The target was a glutaredoxin domain-containing protein, possibly a single domain of it, with this sequence: MKVEMYTLSTCPWCNKTKEFFKEKNIDFNYIDYDLADDEEKKRIIADMRQSAGQTSFPFVKIDDEVVVGYDIDKYEELIAKAS

The starting antibody Fv had these heavy (HC) and light (LC) chains, each numbered sequentially: VH: QVQLQQSGADLVRPGASVKLSCTASGFTIKNQDMHWVKQRPEQGLEWIGRILPFYNEQKYAPKFQDKATLTADTSSNTAYLQLSSLTSEDTAVYYCGRLNYNPSWGQGTTLTVSS VL: DIVMTQSQKLMSTSVGDRVSITCKASQIVRVGIAWYQQKPGQSPKPLIYLASLLDTGVPDRFTGSGSGTDFTLTINNVQSDDLADYFCLQAHVDSATFGAGTKLELK

Predicted structure:
Amino acid sequence: MKVEMYTLSTCPWCNKTKEFFKEKNIDFNYIDYDLADDEEKKRIIADMRQSAGQTSFPFVKIDDEVVVGYDIDKYEELIAKAS
Amino acid sequence: QVQLQQSGADLVRPGASVKLSCTASGFTIKNQDMHWVKQRPEQGLEWIGRILPFYNEQKYAPKFQDKATLTADTSSNTAYLQLSSLTSEDTAVYYCGRLNYNPSWGQGTTLTVSS
Amino acid sequence: DIVMTQSQKLMSTSVGDRVSITCKASQIVRVGIAWYQQKPGQSPKPLIYLASLLDTGVPDRFTGSGSGTDFTLTINNVQSDDLADYFCLQAHVDSATFGAGTKLELK
Repeated sequence: MKVEMYTLSTCPWCNKTKEFFKEKNIDFNYIDYDLADDEEKKRIIADMRQSAGQTSFPFVKIDDEVVVGYDIDKYEELIAKAS
Repeated sequence: QVQLQQSGADLVRPGASVKLSCTASGFTIKNQDMHWVKQRPEQGLEWIGRILPFYNEQKYAPKFQDKATLTADTSSNTAYLQLSSLTSEDTAVYYCGRLNYNPSWGQGTTLTVSS
Repeated sequence: DIVMTQSQKLMSTSVGDRVSITCKASQIVRVGIAWYQQKPGQSPKPLIYLASLLDTGVPDRFTGSGSGTDFTLTINNVQSDDLADYFCLQAHVDSATFGAGTKLELK
């Protein structure tokens, strides 16, 4: 199972999302949008718009599925589907 | 299509309480910060507070700490602003909205407090 | 608390002009700010978020720029429909605060 995120470094919900996956012992990668350079910011926004039509954080990809926002119920649903 | 539908205009007496509603469609409020904002005719926008419906967690601007109560009903996808001990200073338009990340606003509710 | 200051309360312009409205934060706003347009009797309309991203349906003659504490909304080729109040807002750190607004009117 592959978990990737776009986050904001100061966003409490982004931190709670990282904590959720850590507590489940699920590895994940993330990029803090607010710490990225301008070129990477444009790429991240383009990806978010293309994959979900939204630019909200946290932005979570679990395999081929996108969850926009902190949504534990949806994270657990997709984790169960992948196992 | 994202929409925030607010309750209709209300006329109330001083000393009363009122509960304003804000119903969302096109997204689920459970997963969003829901904000309330006050605007008097000759003043700018004042932030009242926000609620995180998933946690039932509120934060209020100091001015509104003893005036406003924010609640939410995730089953009806509706956020509420209750205002207590109404005075003429509470006469305003009240907006609900998402302000973080993916902004949208309701149409506003006009509250008139008059004896 | 982060104070958002719009130093110009009123700006006079002409159709076709380029106008820049400024907003200063009392502390660094790392993720950027939003800009809103408001006309009398209407709710605030989002224009720009995350300092520079246009909201859906906003004409590209609106641009947002800046970072840290200093932010600018630029309107190129001003149209009569752009005459409104403009507010900056931060809402990415704990609470939300608004600038007092800048009114754009015809000369």

All structures and binding effects described here were computed rather than measured, and they may be mistaken.

The first trial made the framework change LC Y49S in the starting design, which served as the initial baseline. That design had no reliably modelled position on the target, so the tyrosine's partners were unknown. With LC Y49S included, the binder was predicted to track the baseline closely. Its placement remained uncertain, and the change was not kept.

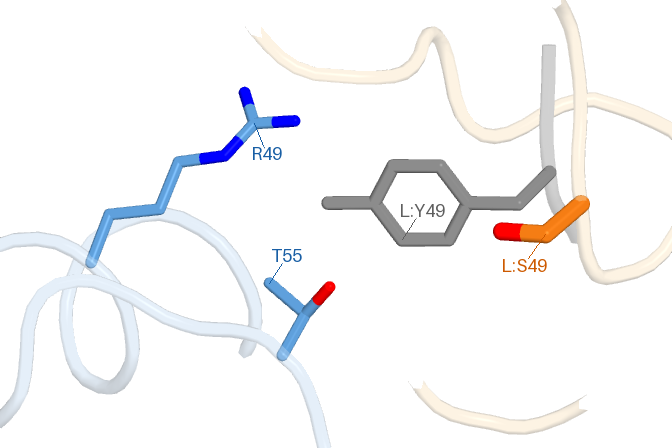
LC Y49S with target R49 and T55, showing the old side chain in gray, the new one in orange and target residues in blue. The close-ups each come from a single predicted structure, whose polar contacts are dashed; some don't hold up in repeat predictions, and the text doesn't count them.

The second trial introduced HC N31H in CDR-H1, where the asparagine likewise had no assignable contacts. Set against the baseline, this variant was a weaker predicted binder. Without a dependable model of the complex, no structural reason could be given, and the asparagine stayed.

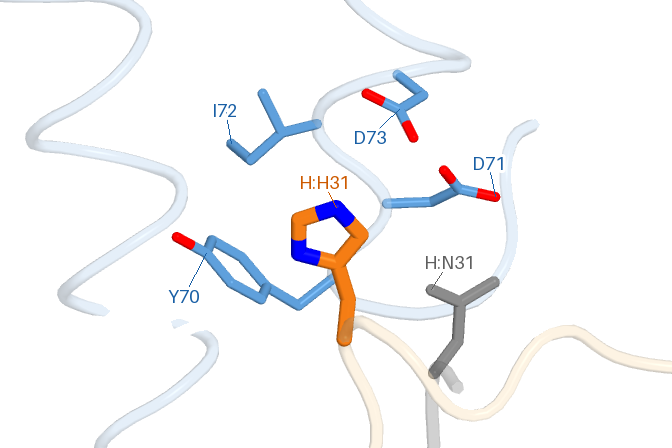
HC N31H with target Y70, D71, I72 and D73.

LC L50H next replaced a CDR-L2 leucine whose partners were also unresolved. Placed in the baseline, it shifted predicted binding unfavorably and was dropped. Histidine is more polar than leucine, but the binding mode was still too uncertain to show whether that mattered.

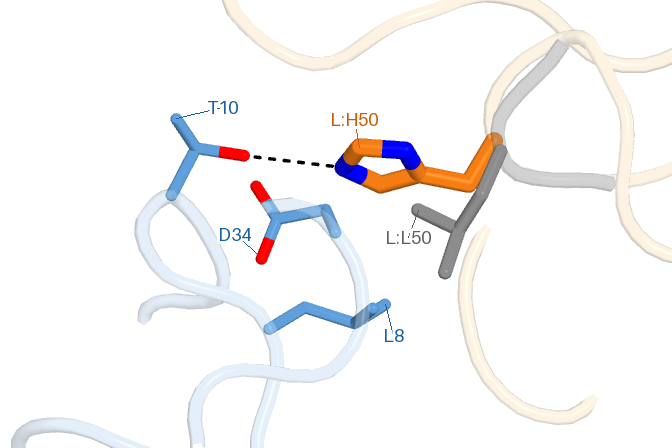
LC L50H with target L8, T10 and D34, the old binder laid onto the new pose.

The fourth trial paired HC D33E in CDR-H1 with HC L52I in CDR-H2, again at positions without established contacts. With both included, the binder was expected to perform much like the baseline. These conservative changes left the docking unsettled, and neither was retained.

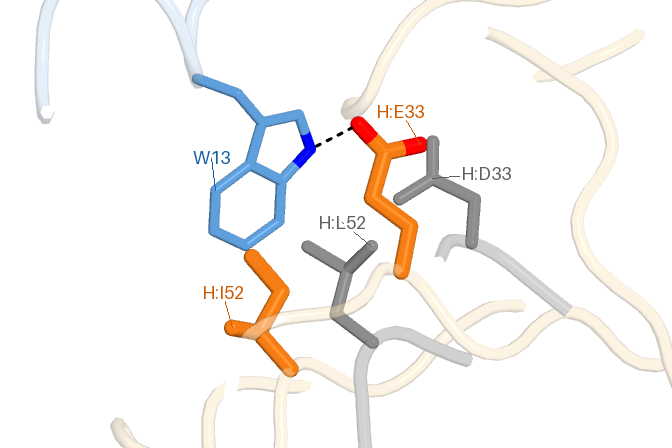
HC D33E and HC L52I with target W13.

HC N31Y then returned to the CDR-H1 asparagine, still without known partners. Set against the baseline, the variant was a stronger predicted binder, and it became the new baseline. The complex could now be modelled with confidence: the tyrosine lay along target Y70, D71, I72 and D73 and formed a hydrogen bond with D73. A broad ring tipped with a hydroxyl probably suited this mixed hydrophobic and acidic surface. Histidine's earlier result suggested that a ring alone was insufficient.

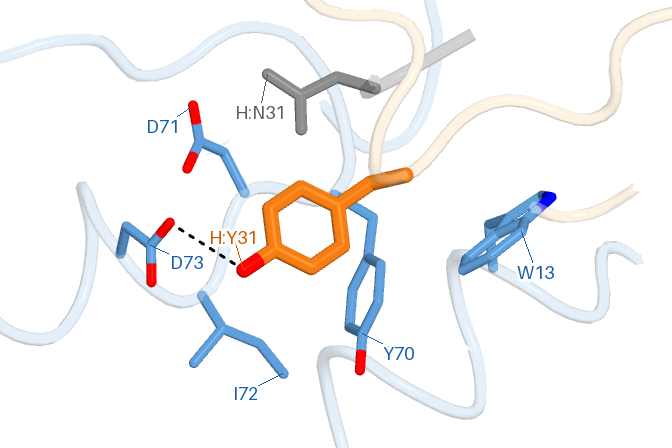
HC N31Y with target W13, Y70, D71, I72 and D73.

The sixth trial combined HC Y55F in CDR-H2 with HC Y101E in CDR-H3. The former tyrosine had rested against target K16, and the latter against target L8 and C11. Together the changes shifted predicted binding favorably, and both were carried forward. HC F55 reached target W13 and Y70 as well as K16, whereas HC E101 only grazed target L8, T55, S56 and F57. HC E57 gained a salt bridge to target K16 and LC H92 a backbone hydrogen bond to target T10, while HC F54 and HC N102 lost contact with target I72 and S56, respectively. Removing the hydroxyl may have helped the ring at HC 55 settle among aromatic neighbors, but the two changes' contributions could not be separated.

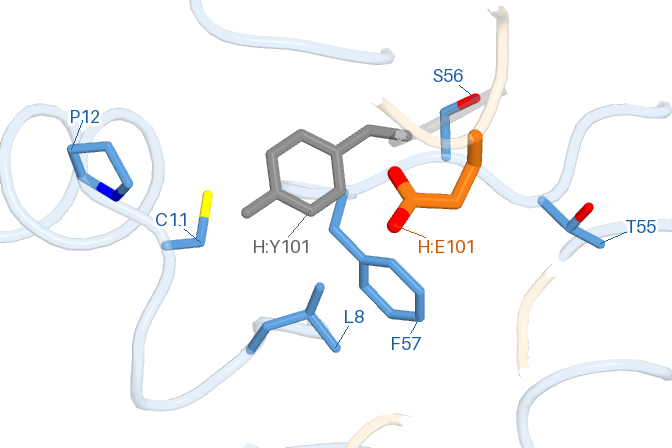
HC Y101E with target L8, C11, P12, T55, S56 and F57.

HC I29L altered a CDR-H1 residue that had no persistent contact with the target. With it included, the binder was predicted to outbind the baseline, so it was kept. The leucine made no lasting contact either, and LC Y49 lost its contact with target T55. The contacts did not explain the gain, although an indirect effect on loop shape was possible.

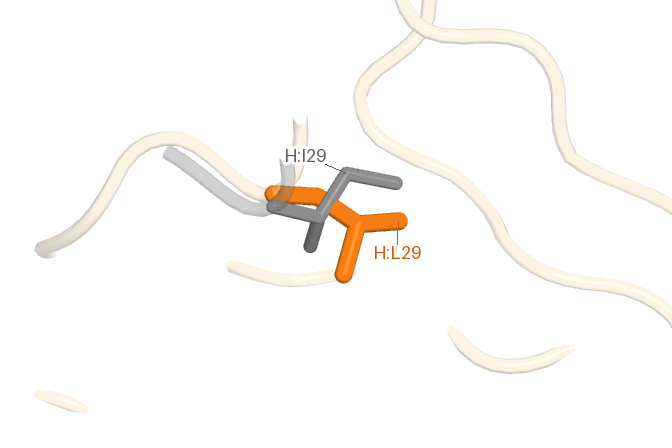
HC I29L, with no target residue close enough to be drawn.

The eighth trial joined HC F54I in CDR-H2 to HC N102V in CDR-H3. In the current baseline, the phenylalanine lay against target I72 and the asparagine was hydrogen-bonded to target S56. By comparison, the variant was a much weaker predicted binder and was discarded. The isoleucine met target W13 instead, and the valine, whose side chain cannot form hydrogen bonds, only brushed S56. Losing either original interaction could have been responsible, and a new salt bridge from HC K30 to target D73 evidently did not compensate.

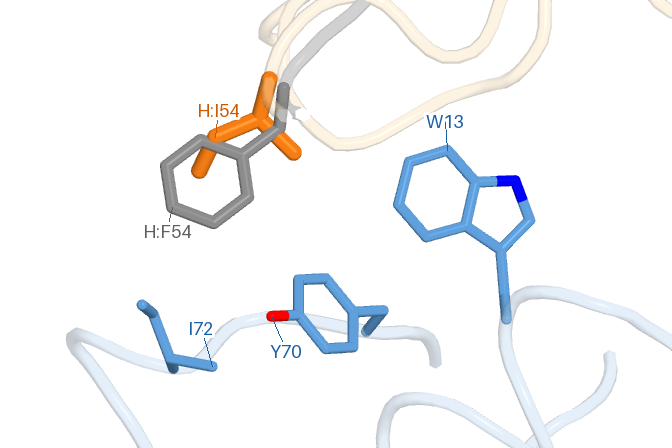
HC F54I with target W13, Y70 and I72.

HC P53L in CDR-H2 was then tested with LC L50Q. The proline had only skimmed target W13, while the leucine sat against target Y33. Placed in the baseline, the pair shifted predicted binding sharply for the worse and was not kept. The binder moved on the target, and LC R30 lost a backbone hydrogen bond to target K41. HC L53 still hardly reached W13, and LC Q50 made only glancing contact with target I45 and F57. Loss of the proline's rigidity, a polar amide beside hydrophobic residues, or both may have been at fault.

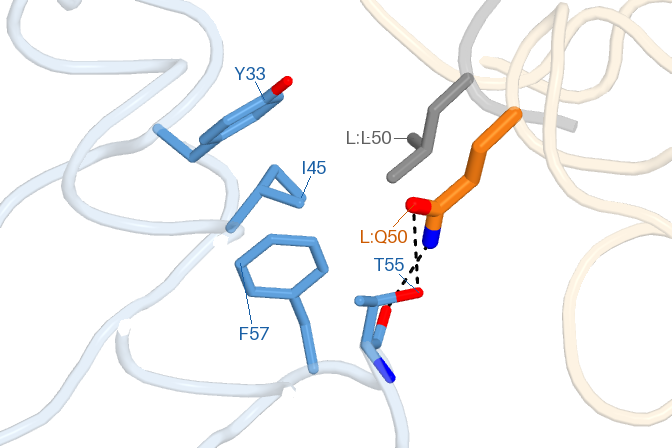
LC L50Q with target Y33, I45, T55 and F57.

The tenth trial, HC L52F, enlarged a leucine that lay against target P12 and W13. With this change, the binder was predicted to fall far short of the baseline, and the leucine was retained. The phenylalanine kept W13 but exchanged P12 for Y70. Although HC K30, HC Y31 and HC N102 gained interactions, the salt bridge from HC E57 to target K16 disappeared, as did the contacts of LC R30 with target D34 and K41. The ring was probably too bulky to fit without disturbing the wider interface.

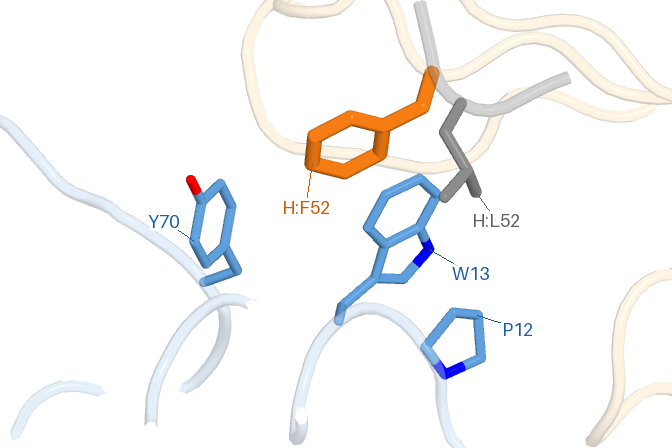
HC L52F with target P12, W13 and Y70.

HC E101A shortened the glutamate, which by now rested against target S56 and F57. Set against the baseline, this variant was a far weaker predicted binder and was set aside. The alanine held no steady contact, and the binder shifted. Hydrogen bonds from HC D33 to target W13 and from LC R30 to target K41 were lost, along with the contact between LC V31 and target L8. The glutamate's reach apparently helped seat the binder, though the trial did not distinguish length from charge.

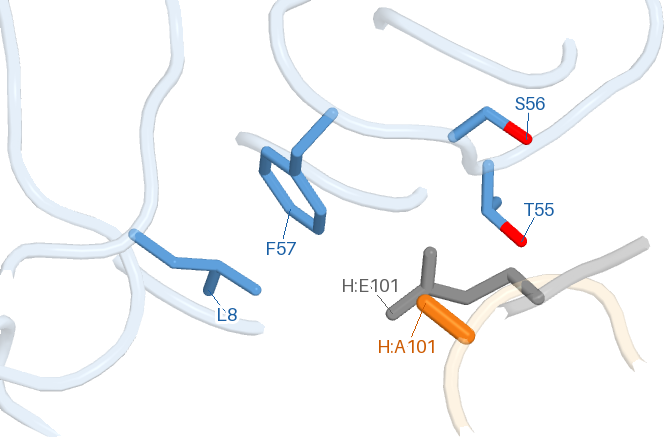
HC E101A with target L8, T55, S56 and F57.

HC Y31Q replaced the tyrosine that covered target Y70, D71 and I72 and hydrogen-bonded to D73. Placed in the baseline, it lowered predicted binding, so the tyrosine stayed. The glutamine offered only a hydrogen bond to the backbone of target Y70. HC F54 and LC V93 gained contact with target W13 and P12, respectively, but HC D33 lost its hydrogen bond to W13. As with asparagine and histidine, a smaller polar side chain seemed unable to match the tyrosine's coverage.

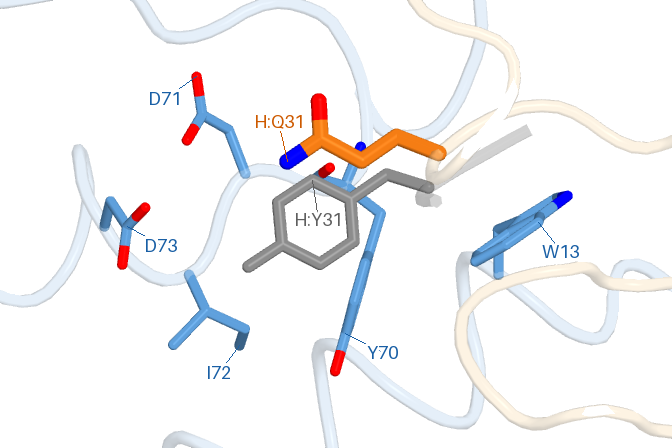
HC Y31Q with target W13, Y70, D71, I72 and D73.

The thirteenth trial combined HC D33S with HC L52I. The aspartate had lain against target W13 and hydrogen-bonded to it, while the leucine touched both P12 and W13. With these changes, the binder was expected to underperform the baseline by a wide margin, and neither was kept. Both new residues touched W13, but the hydrogen bond and the P12 contact were gone. Despite some gains elsewhere, HC E57, HC E101 and LC R30 lost interactions with target K16, S56 and D34, respectively. Serine may have been too short, or isoleucine wrongly branched. The earlier neutral result involving HC L52I, obtained with another partner change and an uncertain complex, could not decide between them.

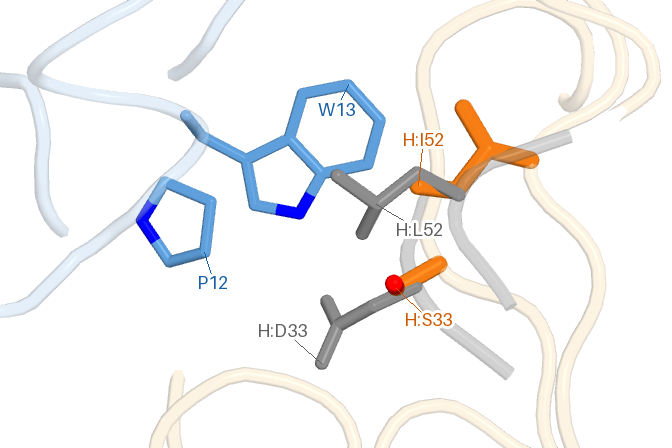
HC L52I and HC D33S with target P12 and W13.

LC L50A trimmed the leucine that met target Y33. Set against the baseline, the variant was a much weaker predicted binder and was not adopted. The alanine had no lasting contact, and LC V31 lost touch with target L8. Taken with the histidine and glutamine trials, this suggested a need for hydrophobic bulk here.

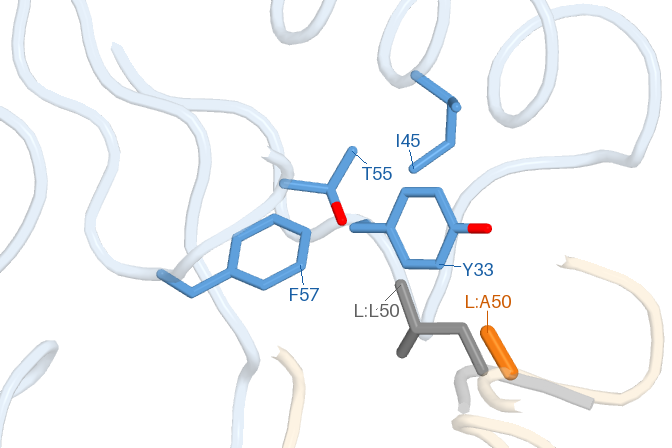
LC L50A with target Y33, I45, T55 and F57.

The fifteenth trial paired HC Q32K in CDR-H1 with LC H92Y in CDR-L3. The glutamine had only grazed target W13, while the histidine contacted target L8 and made a backbone hydrogen bond to T10. Placed in the baseline, the pair shifted predicted binding favorably, and both changes were kept. The lysine remained marginal to W13, whereas the tyrosine preserved the hydrogen bond and lay against target T10 and D34. HC E101 gained a hydrogen bond to the backbone of target F57. LC R30 gave up its bond to target K41 and reached L35, and LC V31 exchanged target L8 for K41. The larger ring may have improved the light chain's fit, but neither change was tested alone.

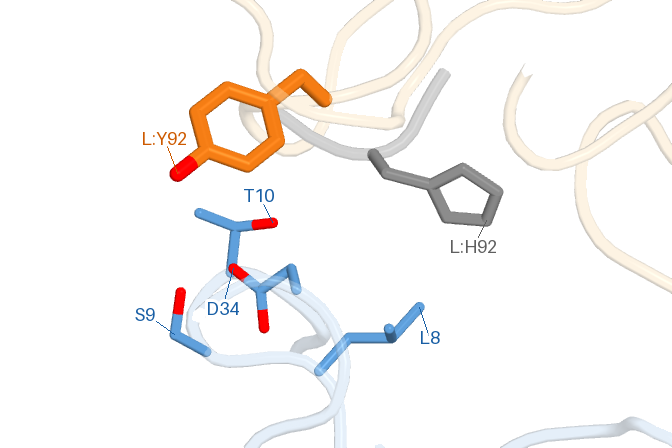
LC H92Y with target L8, S9, T10 and D34.

The best design overall carried HC I29L, HC N31Y, HC Q32K, HC Y55F, HC Y101E and LC H92Y. It had a confidently modelled interface and was predicted to bind far better than the starting design.

Its sequences were: VH: QVQLQQSGADLVRPGASVKLSCTASGFTLKYKDMHWVKQRPEQGLEWIGRILPFFNEQKYAPKFQDKATLTADTSSNTAYLQLSSLTSEDTAVYYCGRLNENPSWGQGTTLTVSS VL: DIVMTQSQKLMSTSVGDRVSITCKASQIVRVGIAWYQQKPGQSPKPLIYLASLLDTGVPDRFTGSGSGTDFTLTINNVQSDDLADYFCLQAYVDSATFGAGTKLELK

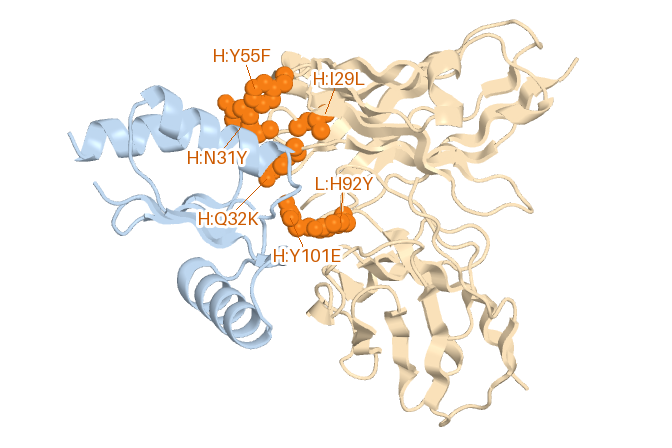
The whole final complex, with the target in pale blue, the binder in pale orange and side chains differing from the start as orange spheres.

The predictions favored hydrophobic coverage supported by well-placed polar groups. Single changes gave the clearest evidence: tyrosine at HC 31 for target Y70 to D73, leucine at HC 52 for target P12 and W13, glutamate at HC 101 for target S56 and F57, and leucine at LC 50, which finally lay against target L8 and F57. Less directly supported were aromatic rings at HC 54 and HC 55 around target W13, Y70 and I72, tyrosine at LC 92 beside target T10 and D34, an acid at HC 57 opposite target K16, and a hydrogen-bonding amide at HC 102 for target S56. The predictions disfavored smaller polar residues at HC 31, phenylalanine at HC 52, alanine at HC 101, and small or polar replacements at LC 50, and new contacts elsewhere did not make up for disrupting these positions.